# Designing a nanobody against CsgC

The target is the curli assembly protein CsgC from Hymenobacter, or possibly one domain of it. The binding site lies mostly on its strands, together with an adjoining loop.

Target sequence: MKRVPLVLAALLAQPGGAFVQVPVPPCQARLELTQHDQLLTVAGHCRSTAPAPAHYRYQLLVTRQSRAGRSQNSQGGEFMLLPNQDLVLSQVRVSALAHDEYQAKLLIFDLQGQIVARDSAGQGTAMH

Starting nanobody: EVQLVESGGGLVQAGGSLRLSCVASGIIDGMLFGAWYRQPPGNERDWVATIVRGRISSADSVKGRFTVSRDNAKNTLYLQMNSLEPEDTATYYCWDIFEDIWGQGTLVTVSS

Predicted starting complex, target first:
């Protein structure tokens, strides 16, 4: 698995609403990228770190940059996450041709609409 | 390369209105995943509003007063601010969530 070579692993608190301390996020978002032949599968996961069940929304977004242009595939929805649950939210499959660049984002929102967890990953340029 | 430029900030009296703009340069997906944050003087940056594939959400402190919109043809994200209060004084930043790029900020000062 190739990860984006330049990822500034900033804590979620960078655009913080917390005054003094960064709150523990209620869940962890995780992207899983699997390439088989010329097919890249991007799966979104969310694991609970909260002691009680909660409802969230998610968006899984994958962009592909090719010589012909840029394309976008996305999935989203609502879900309930139980304590200690690790849930697979959905998958996006895209062609993984040579010279294409891919970027993926998984966003988790609370019911108010604030982002509470995210993950990002990319594939393509190794010389960056 | 993608760059974001905010504009529309300035001095306004309490009760007034302002519209902020965030123009994206380069090839982007029309700011489908965009947000506004603000940083009051001497304080941390706070979430204001988010637009995700047309779904708009905002913080309780601005709900009903601030509205986010997008013009895909101009690659521009807007923040319409009505009924401004002195507590809204801050530097306002736009964020392209997908590209993970922030603008430089535009200062809004609300005088009483």
């Amino acid at each position: 698995m190739k990860r984006v070579p330049l990822v500034l692993a900033a804590l979620l608190a960078q655009p913080g609403g917390a005054f003094v301390q960064v709150p523990v996020p209620p869940c962890q978002a995780r992207l899983e990228l699997t390439q088989h032949d010329q097919l890249l599968t991007v799966a979104g996961h969310c694991r609970s770190t909260a002691p009680a069940p909660a409802h969230y929304r998610y968006q899984l977004l994958v962009t592909r940059q090719s010589r012909a242009g840029r394309s976008q595939n996305s999935q989203g929805g609502e879900f309930m996450l139980l304590p200690n649950q690790d849930l697979v939210l959905s998958q996006v499959r895209v062609s993984a041709l040579a010279h294409d660049e891919y970027q993926a984002k998984l966003l988790i929102f609370d019911l108010q609409g604030q982002i509470v967890a995210r993950d990002s990953a990319g594939q393509g340029t190794a010389m960056h | 390369e993608v760059q974001l430029v905010e504009s529309g900030g300035g001095l306004v009296q309490a009760g007034g209105s302002l519209r902020l703009s965030c123009v994206a340069s380069g090839i982007i997906d029309g700011m489908l995943f965009g947000a506004w944050y603000r940083q009051p003087p001497g304080n941390e940056r706070d979430w204001v509003a988010t637009i995700v594939r047309g779904r708009i959400s905002s913080a309780d402190s601005v709900k009903g007063r601030f509205t986010v919109s997008r013009d895909n043809a101009k690659n521009t994200l807007y923040l319409q601010m009505n009924s401004l209060e002195p507590e809204d004084t801050a530097t306002y930043y736009c964020w392209d969530i997908f590209e993970d790029i922030w603008g430089q900020g535009t200062l809004v000062t609300v005088s009483s």

Residues are numbered sequentially along each chain, without an antibody numbering scheme. Every structure and effect described here comes from computer prediction, and none has been measured.

In the starting model, the binder's CDR3 lies against target Leu61, Thr63, Lys105, Leu107, Ile115 and Arg118. CDR2 meets target Arg57, Gln59 and Phe109, and framework Trp47 rests on the target's Gln112–Gln114 loop. Each round alters the reference, meaning the best design so far, and is compared with it. Changes always name binder residues.

## Round 1

Is Phe33Gln/Arg53Asp a gain-of-affinity pair?

Prediction: No, affinity is about unchanged.

In CDR1, Phe33 rests on target Leu61, which glutamine only grazes. In CDR2, Arg53 hardly reaches the target, whereas aspartate hydrogen-bonds to its Gln59 and Ser74 and contacts its Leu61. The pose shifts, bringing binder Val52 onto target Leu107. Gains and losses may cancel, and the reference stays.

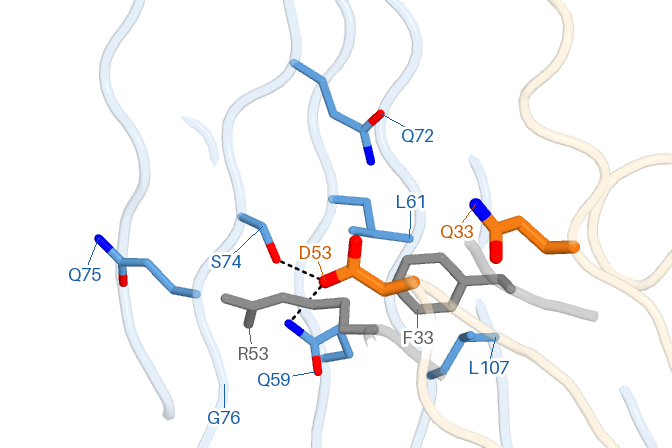
Phe33Gln/Arg53Asp near target Gln59, Leu61 and Ser74, with old side chains gray, new ones orange and target residues blue. Here and below, any dashes link polar atoms that lie close in one sampled model; the text follows the consensus of the predictions, so the two can differ.

## Round 2

Could Asp29Pro/Phe98Asp weaken the interaction with the target?

Prediction: Yes, it likely weakens it.

Asp29 in CDR1 forms a salt bridge with target Arg70. Phe98 in CDR3 lies against target Leu61, Thr63 and Lys105, with a backbone hydrogen bond to that lysine. The variant has no reliable placement. Proline removes a charge pair and aspartate puts charge where a ring sat, so either could be responsible.

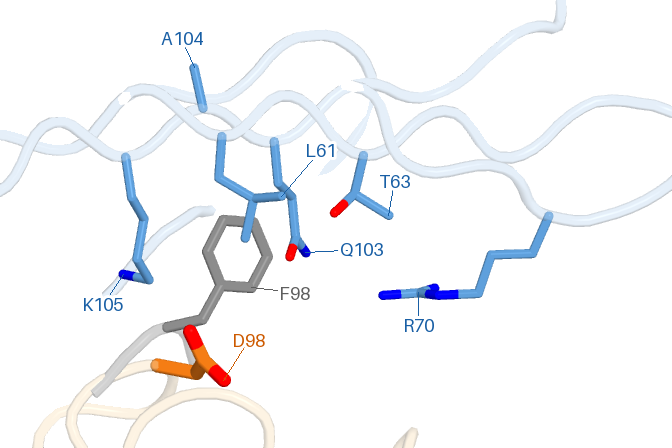
Phe98Asp beside target Leu61, Thr63 and Lys105.

## Round 3

What does Thr50Trp/Ile97Asn do to complex formation?

Prediction: Complex formation is disfavoured.

Thr50 in CDR2 skims target Phe109 and Gly113, while Ile97 in CDR3 sits on target Leu107 and Ile115. The model cannot place this variant with confidence. Tryptophan may be too bulky, or polar asparagine may suit the hydrophobic patch poorly.

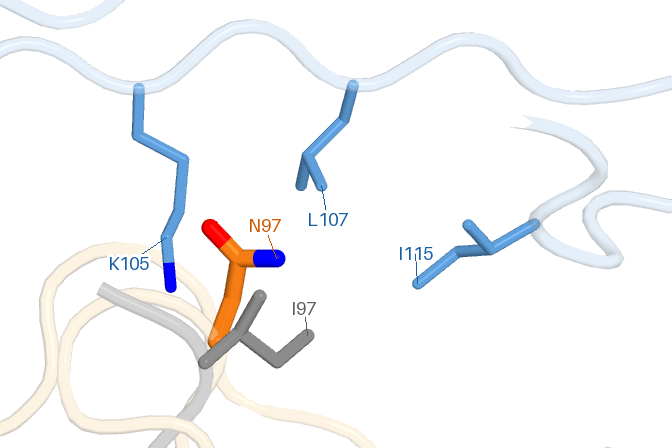
Ile97Asn beside target Lys105, Leu107 and Ile115.

## Round 4

Could you check whether Asp29Tyr/Glu99Asp gives the target a stronger partner than the reference?

Prediction: No, an equivalent one.

Asp29 and CDR3's Glu99 both give up salt bridges to target Arg70. Tyr29 instead leans on target Arg70 and Gln72, while the shorter Asp99 just brushes target Gln103. Binder Asp60 also loses its hydrogen bond to target Gln112. Aromatic contact may compensate for the lost charge pairs, but the reference stays.

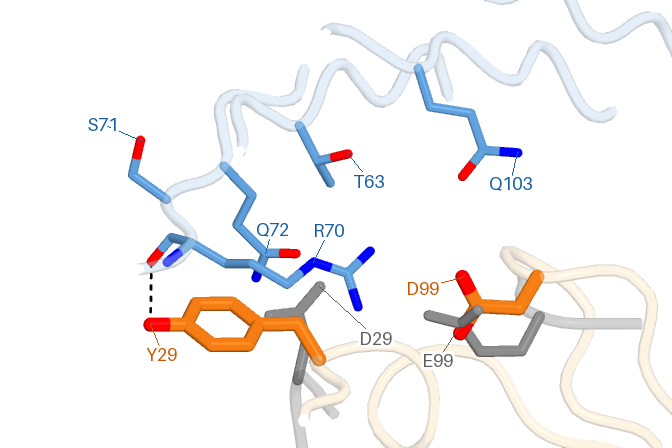
Asp29Tyr/Glu99Asp near target Arg70, Gln72 and Gln103.

## Round 5

Is Asp100Arg a gain-of-affinity substitution?

Prediction: No, it reduces affinity.

Asp100 in CDR3 pairs with target Arg118, and with arginine there no dependable pose emerges. Charge reversal probably turns attraction into repulsion. Because the change comes alone, the loss belongs to this position.

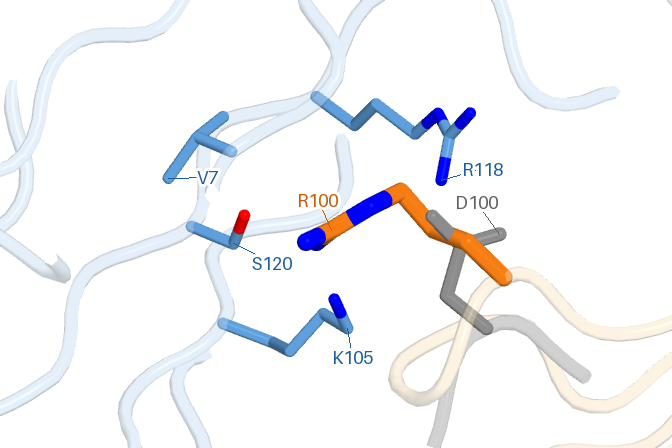
Asp100Arg near target Lys105 and Arg118, with the variant overlaid on the earlier design's pose.

## Round 6

Could Ser58Thr/Phe98Asn weaken the interaction?

Prediction: Yes, it probably does.

Ser58 in CDR2 has only a glancing contact with target Gln112, whereas Phe98 covers target Leu61, Thr63 and Lys105. The variant's placement is uncertain. Trading the ring for a small polar group is the likelier cause, though the changes are not separated.

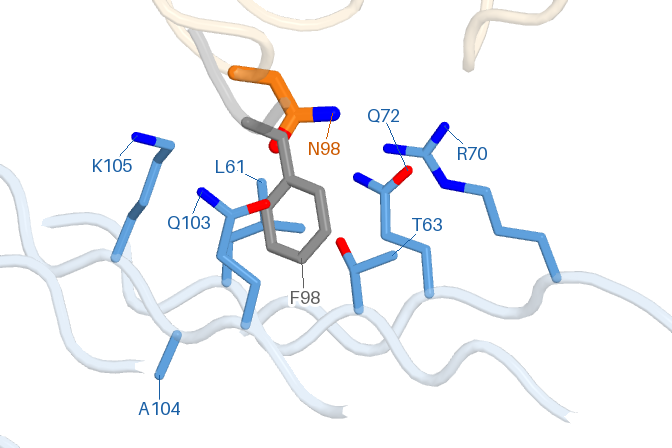
Phe98Asn beside target Leu61, Thr63 and Lys105.

## Round 7

How does Phe33Leu/Asp100Ala affect complex formation?

Prediction: It makes the complex less favourable.

Leucine keeps position 33 hydrophobic, like the phenylalanine that meets target Leu61, but alanine cannot replace Asp100's salt bridge to target Arg118. No trustworthy pose results. Given round 5, the missing acid is a plausible explanation.

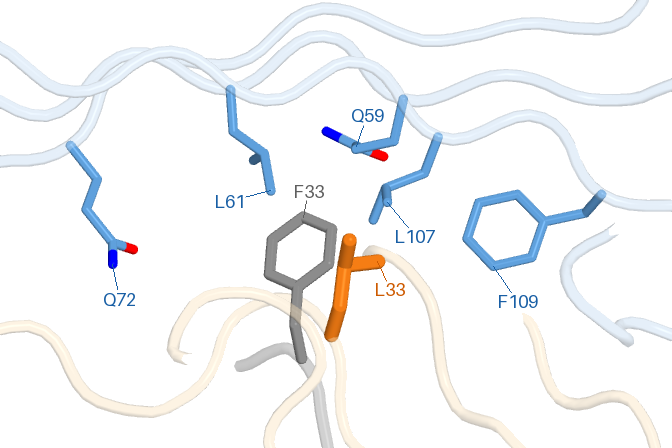
Phe33Leu near target Gln59, Leu61 and Leu107.

## Round 8

Does Ser58Tyr/Ile97Leu give the target a stronger partner than the reference?

Prediction: Yes, a stronger partner.

Tyr58 only grazes target Gln112, as serine did, and Leu97 retains isoleucine's contacts with target Leu107 and Ile115. The pose shifts, however: binder Thr50 gains a hydrogen bond to the backbone of target Gly113, while binder Ser57 loses its close contact with that glycine. Better seating may explain the gain, though neither change can claim it alone. Both enter the reference.

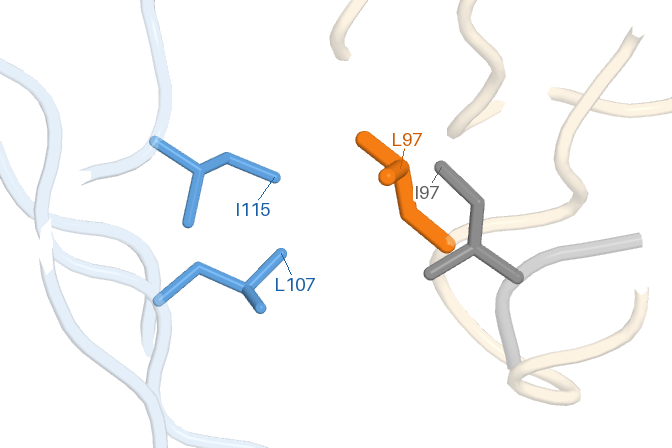
Ile97Leu against target Leu107 and Ile115.

## Round 9

Is Leu32Trp/Val52Ser a gain-of-affinity pair?

Prediction: No, affinity falls.

Leu32 in CDR1 brushes target Gln72, and tryptophan finds no lasting contact. Val52 in CDR2 nestles against target Gln59 and Phe109, which serine scarcely reaches. Binder Asp29 regains its salt bridge to target Arg70, but that apparently cannot offset the lost nonpolar contact.

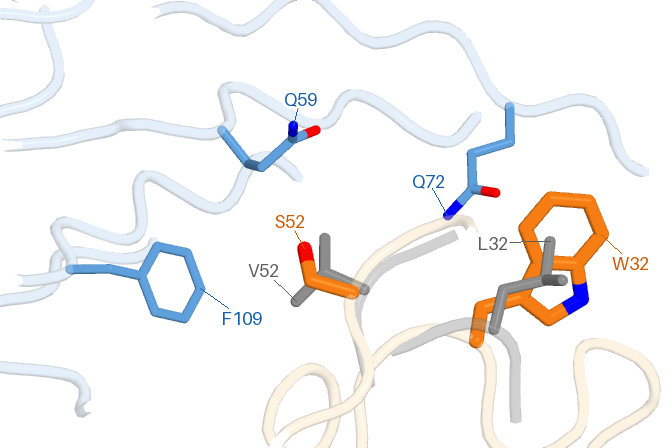
Leu32Trp/Val52Ser near target Gln59, Gln72 and Phe109.

## Round 10

Could Val52Asn/Leu97Met weaken the interaction?

Prediction: Yes, it likely weakens it greatly.

Val52 contacts target Gln59 and Phe109, and Leu97 contacts target Leu107 and Ile115. With both replaced, the model finds no convincing arrangement. A polar residue at 52 again accompanies a loss, although flexible methionine may also fit less well than branched leucine.

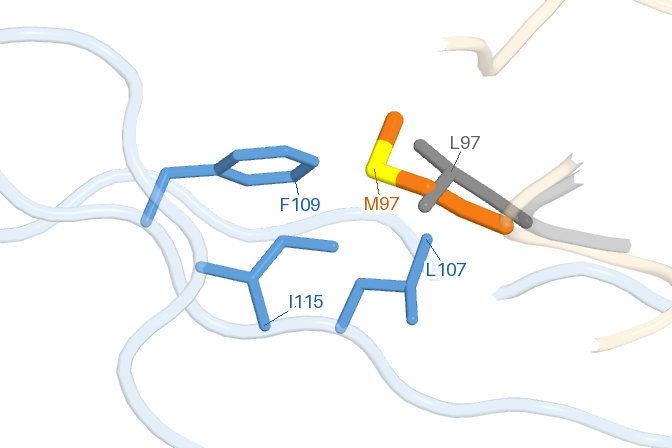
Leu97Met beside target Leu107, Phe109 and Ile115.

## Round 11

What do you expect Phe33Gly/Arg53Ala to do to complex formation?

Prediction: It leaves complex formation essentially unaffected.

Glycine gives up the contact with target Leu61. Arg53, which in this reference hydrogen-bonds to target Ser74, becomes an alanine resting on target Gln59. As the pose shifts, binder Val52 reaches target Leu107, binder Ser57 returns to target Gly113, and binder Leu97 trades target Ile115 for Lys105. Neighbours seem able to compensate for both large side chains. The reference stays.

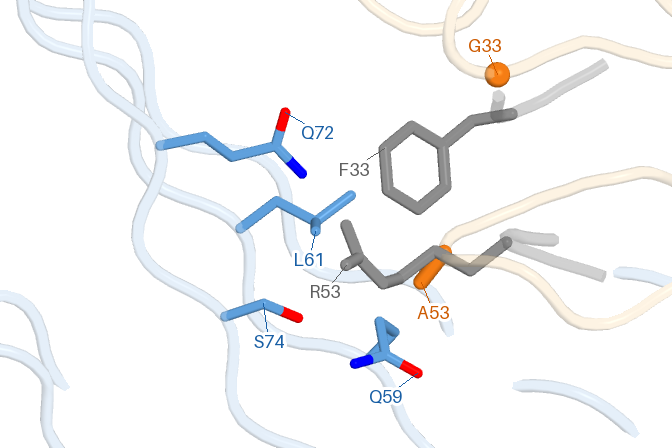
Phe33Gly/Arg53Ala near target Gln59, Leu61 and Ser74.

## Round 12

Could you check whether Asp29Phe/Arg53Lys makes a stronger partner for the target?

Prediction: Yes, a stronger one.

Asp29 hardly meets target Gln72 in this reference, whereas phenylalanine lies against it. Lys53 preserves arginine's hydrogen bond to target Ser74, and the pose shifts. The ring's added contact may help, but the credit cannot be divided. Both changes are carried forward.

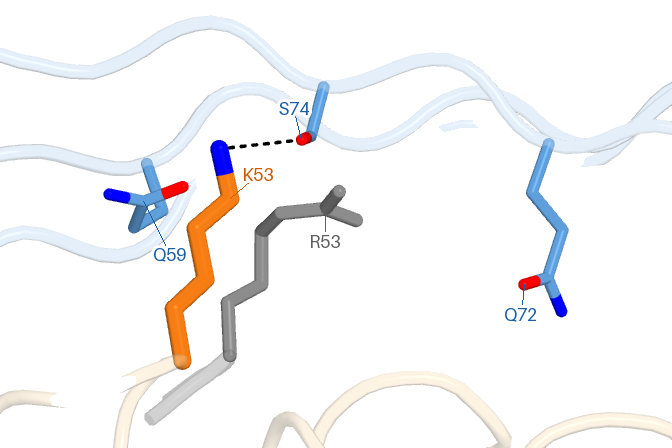
Arg53Lys near target Gln59, Gln72 and Ser74.

## Round 13

Is Phe98Asp/Glu99Asp a gain-of-affinity pair?

Prediction: No, it reduces affinity sharply.

Here Phe98 covers target Leu61, Thr63 and Gln72, and Glu99 pairs with target Arg70. The variant cannot be positioned reliably. Since Glu99Asp was tolerated in round 4's pair, suspicion falls mainly on the lost ring.

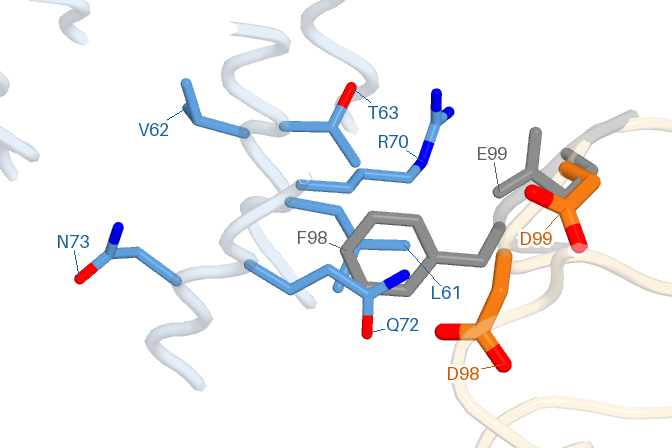
Phe98Asp/Glu99Asp near target Leu61, Thr63, Arg70 and Gln72, with the variant overlaid on the earlier design's pose.

## Round 14

Could Phe33Ala weaken the interaction?

Prediction: Unlikely; it should strengthen it greatly.

Phe33 presses on target Gln59 and Leu61, while alanine only skims target Leu61 and Leu107. Elsewhere, binder Phe29 gains contact with target Thr63, binder Thr50 with target Phe109, and binder Lys53 with target Gln59. Lys53's hydrogen bond to target Ser74 and Glu99's salt bridge to target Arg70 disappear.

Removing the ring may let the surrounding residues settle closer. Smallness alone is no guarantee, since glycine brought no net gain in a different background and pairing. Ala33 joins the reference.

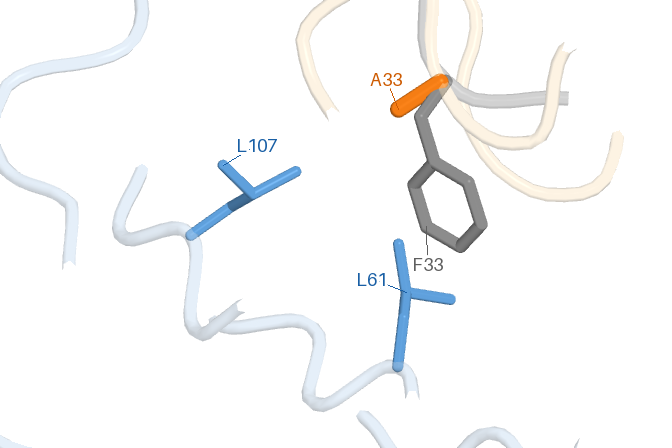
Phe33Ala near target Leu61 and Leu107, with the old binder overlaid on the new pose.

## Round 15

What is the effect of Ile28Ala/Phe98Leu on complex formation?

Prediction: Complex formation is strongly disfavoured.

Ile28 in CDR1 leans on target Arg70, which alanine hardly reaches. Leu98 keeps target Leu61 and Thr63, but loses phenylalanine's contacts with target Gln103 and Lys105, including the backbone hydrogen bond. Both replacements are hydrophobic yet smaller, suggesting that reach matters at one or both positions.

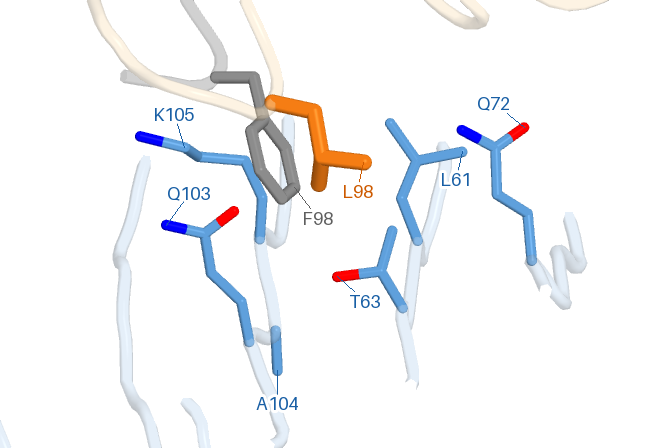
Phe98Leu near target Leu61, Thr63, Gln103 and Lys105.

## Round 16

Does Leu32Val give the target a stronger partner than the reference?

Prediction: No, a weaker one.

Leu32 lightly touches target Leu61, Thr63 and Gln72. Valine no longer reaches that threonine, while binder Phe29 gains contact with target Gln72. These small differences do not clearly explain the loss.

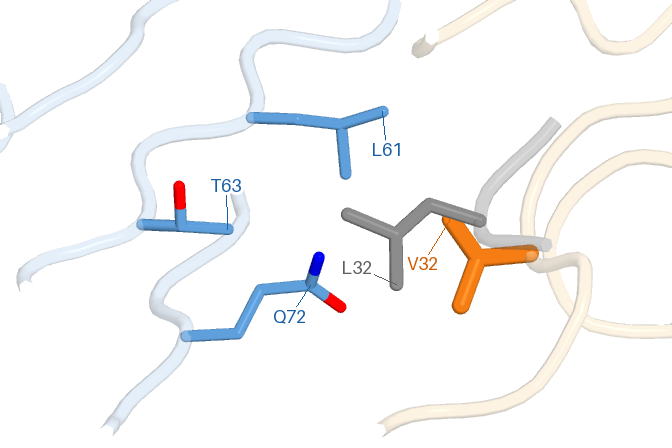
Leu32Val near target Leu61, Thr63 and Gln72.

## Round 17

Is Glu99Lys/Asp100Glu a gain-of-affinity pair?

Prediction: No, affinity drops steeply.

Glu99 now only grazes target Gln103, but Asp100 forms salt bridges with target Lys105 and Arg118. The variant yields no credible pose. Lysine brings positive charge toward a basic surface, and glutamate may be too long to preserve aspartate's geometry. Either could contribute.

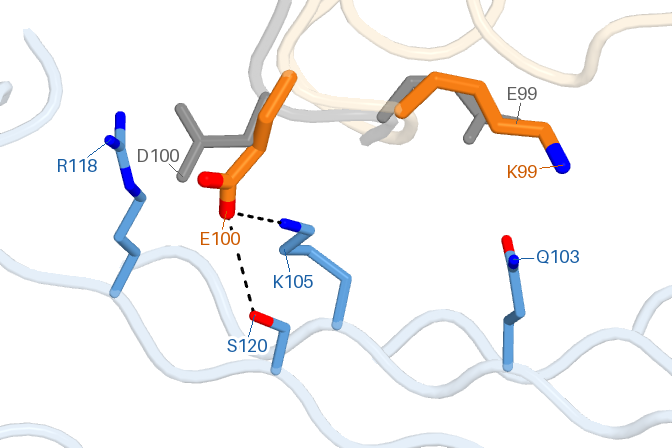
Glu99Lys/Asp100Glu near target Gln103, Lys105 and Arg118.

## Round 18

Could Phe29Thr/Ser57Tyr weaken the interaction?

Prediction: Yes, it likely does.

Phe29 spans target Thr63, Arg70 and Ser71, of which threonine keeps only the arginine. In CDR2, Tyr57 turns serine's faint contacts with target Gln112 and Gly113 into close ones and hydrogen-bonds to target Arg57. Binder Lys53 regains its hydrogen bond to target Ser74, but binder Trp95 loses target Ile115. The new hydrogen bonds apparently do not repay the lost nonpolar contacts.

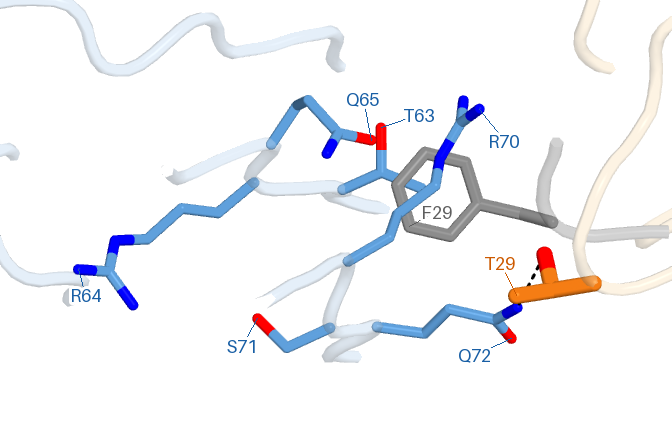
Phe29Thr near target Thr63, Arg70 and Ser71.

## The best design

The best design is the one from round 14, carrying Asp29Phe/Phe33Ala/Arg53Lys/Ser58Tyr/Ile97Leu. It is predicted to bind far better than the start, with a confidently modelled interface.

Final sequence: EVQLVESGGGLVQAGGSLRLSCVASGIIFGMLAGAWYRQPPGNERDWVATIVKGRISYADSVKGRFTVSRDNAKNTLYLQMNSLEPEDTATYYCWDLFEDIWGQGTLVTVSS

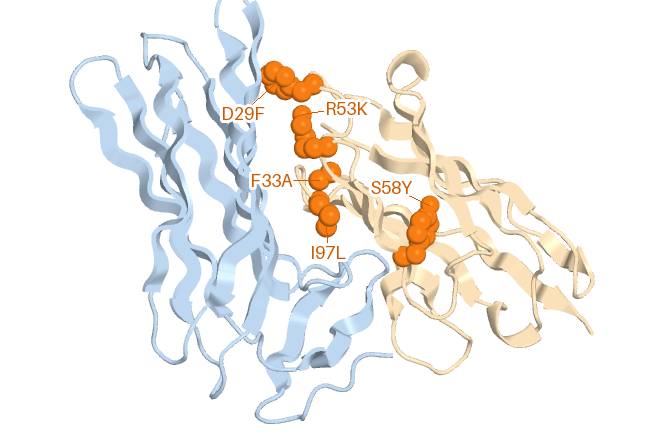
The final complex, with the target pale blue, the binder pale orange and side chains that differ from the start as orange spheres.

## What this target wants

In CDR3, the predictions favor phenylalanine at 98 across target Leu61, Thr63, Gln103 and Lys105, and aspartate at 100 facing target Lys105 and Arg118. They also favor a branched hydrophobic residue at 97, here leucine, on target Leu107 and Ile115, beside Trp95 on target Ile115 and Arg118.

In CDR1, the favored arrangement has Ile28 and an aromatic residue at 29 against target Arg70, leucine at 32 and alanine at 33. In CDR2, Val52 supplies nonpolar contact with target Gln59 and Phe109, Thr50 hydrogen-bonds to the backbone of target Gly113, and position 53 appears tolerant. Framework Trp47 covers the target's Gln112–Gln114 loop. Neither tryptophan was varied, nor was binder Arg55, which sits near the like charge of target Arg57.

The predictions argue against arginine at 100 and valine at 32, each tested alone. Paired changes also warn against replacing Phe98, removing the acid at 100, or putting polar residues at 52 or 97. Salt bridges to target Arg70 appear dispensable, and the predictions favor a close overall fit above extra hydrogen bonds.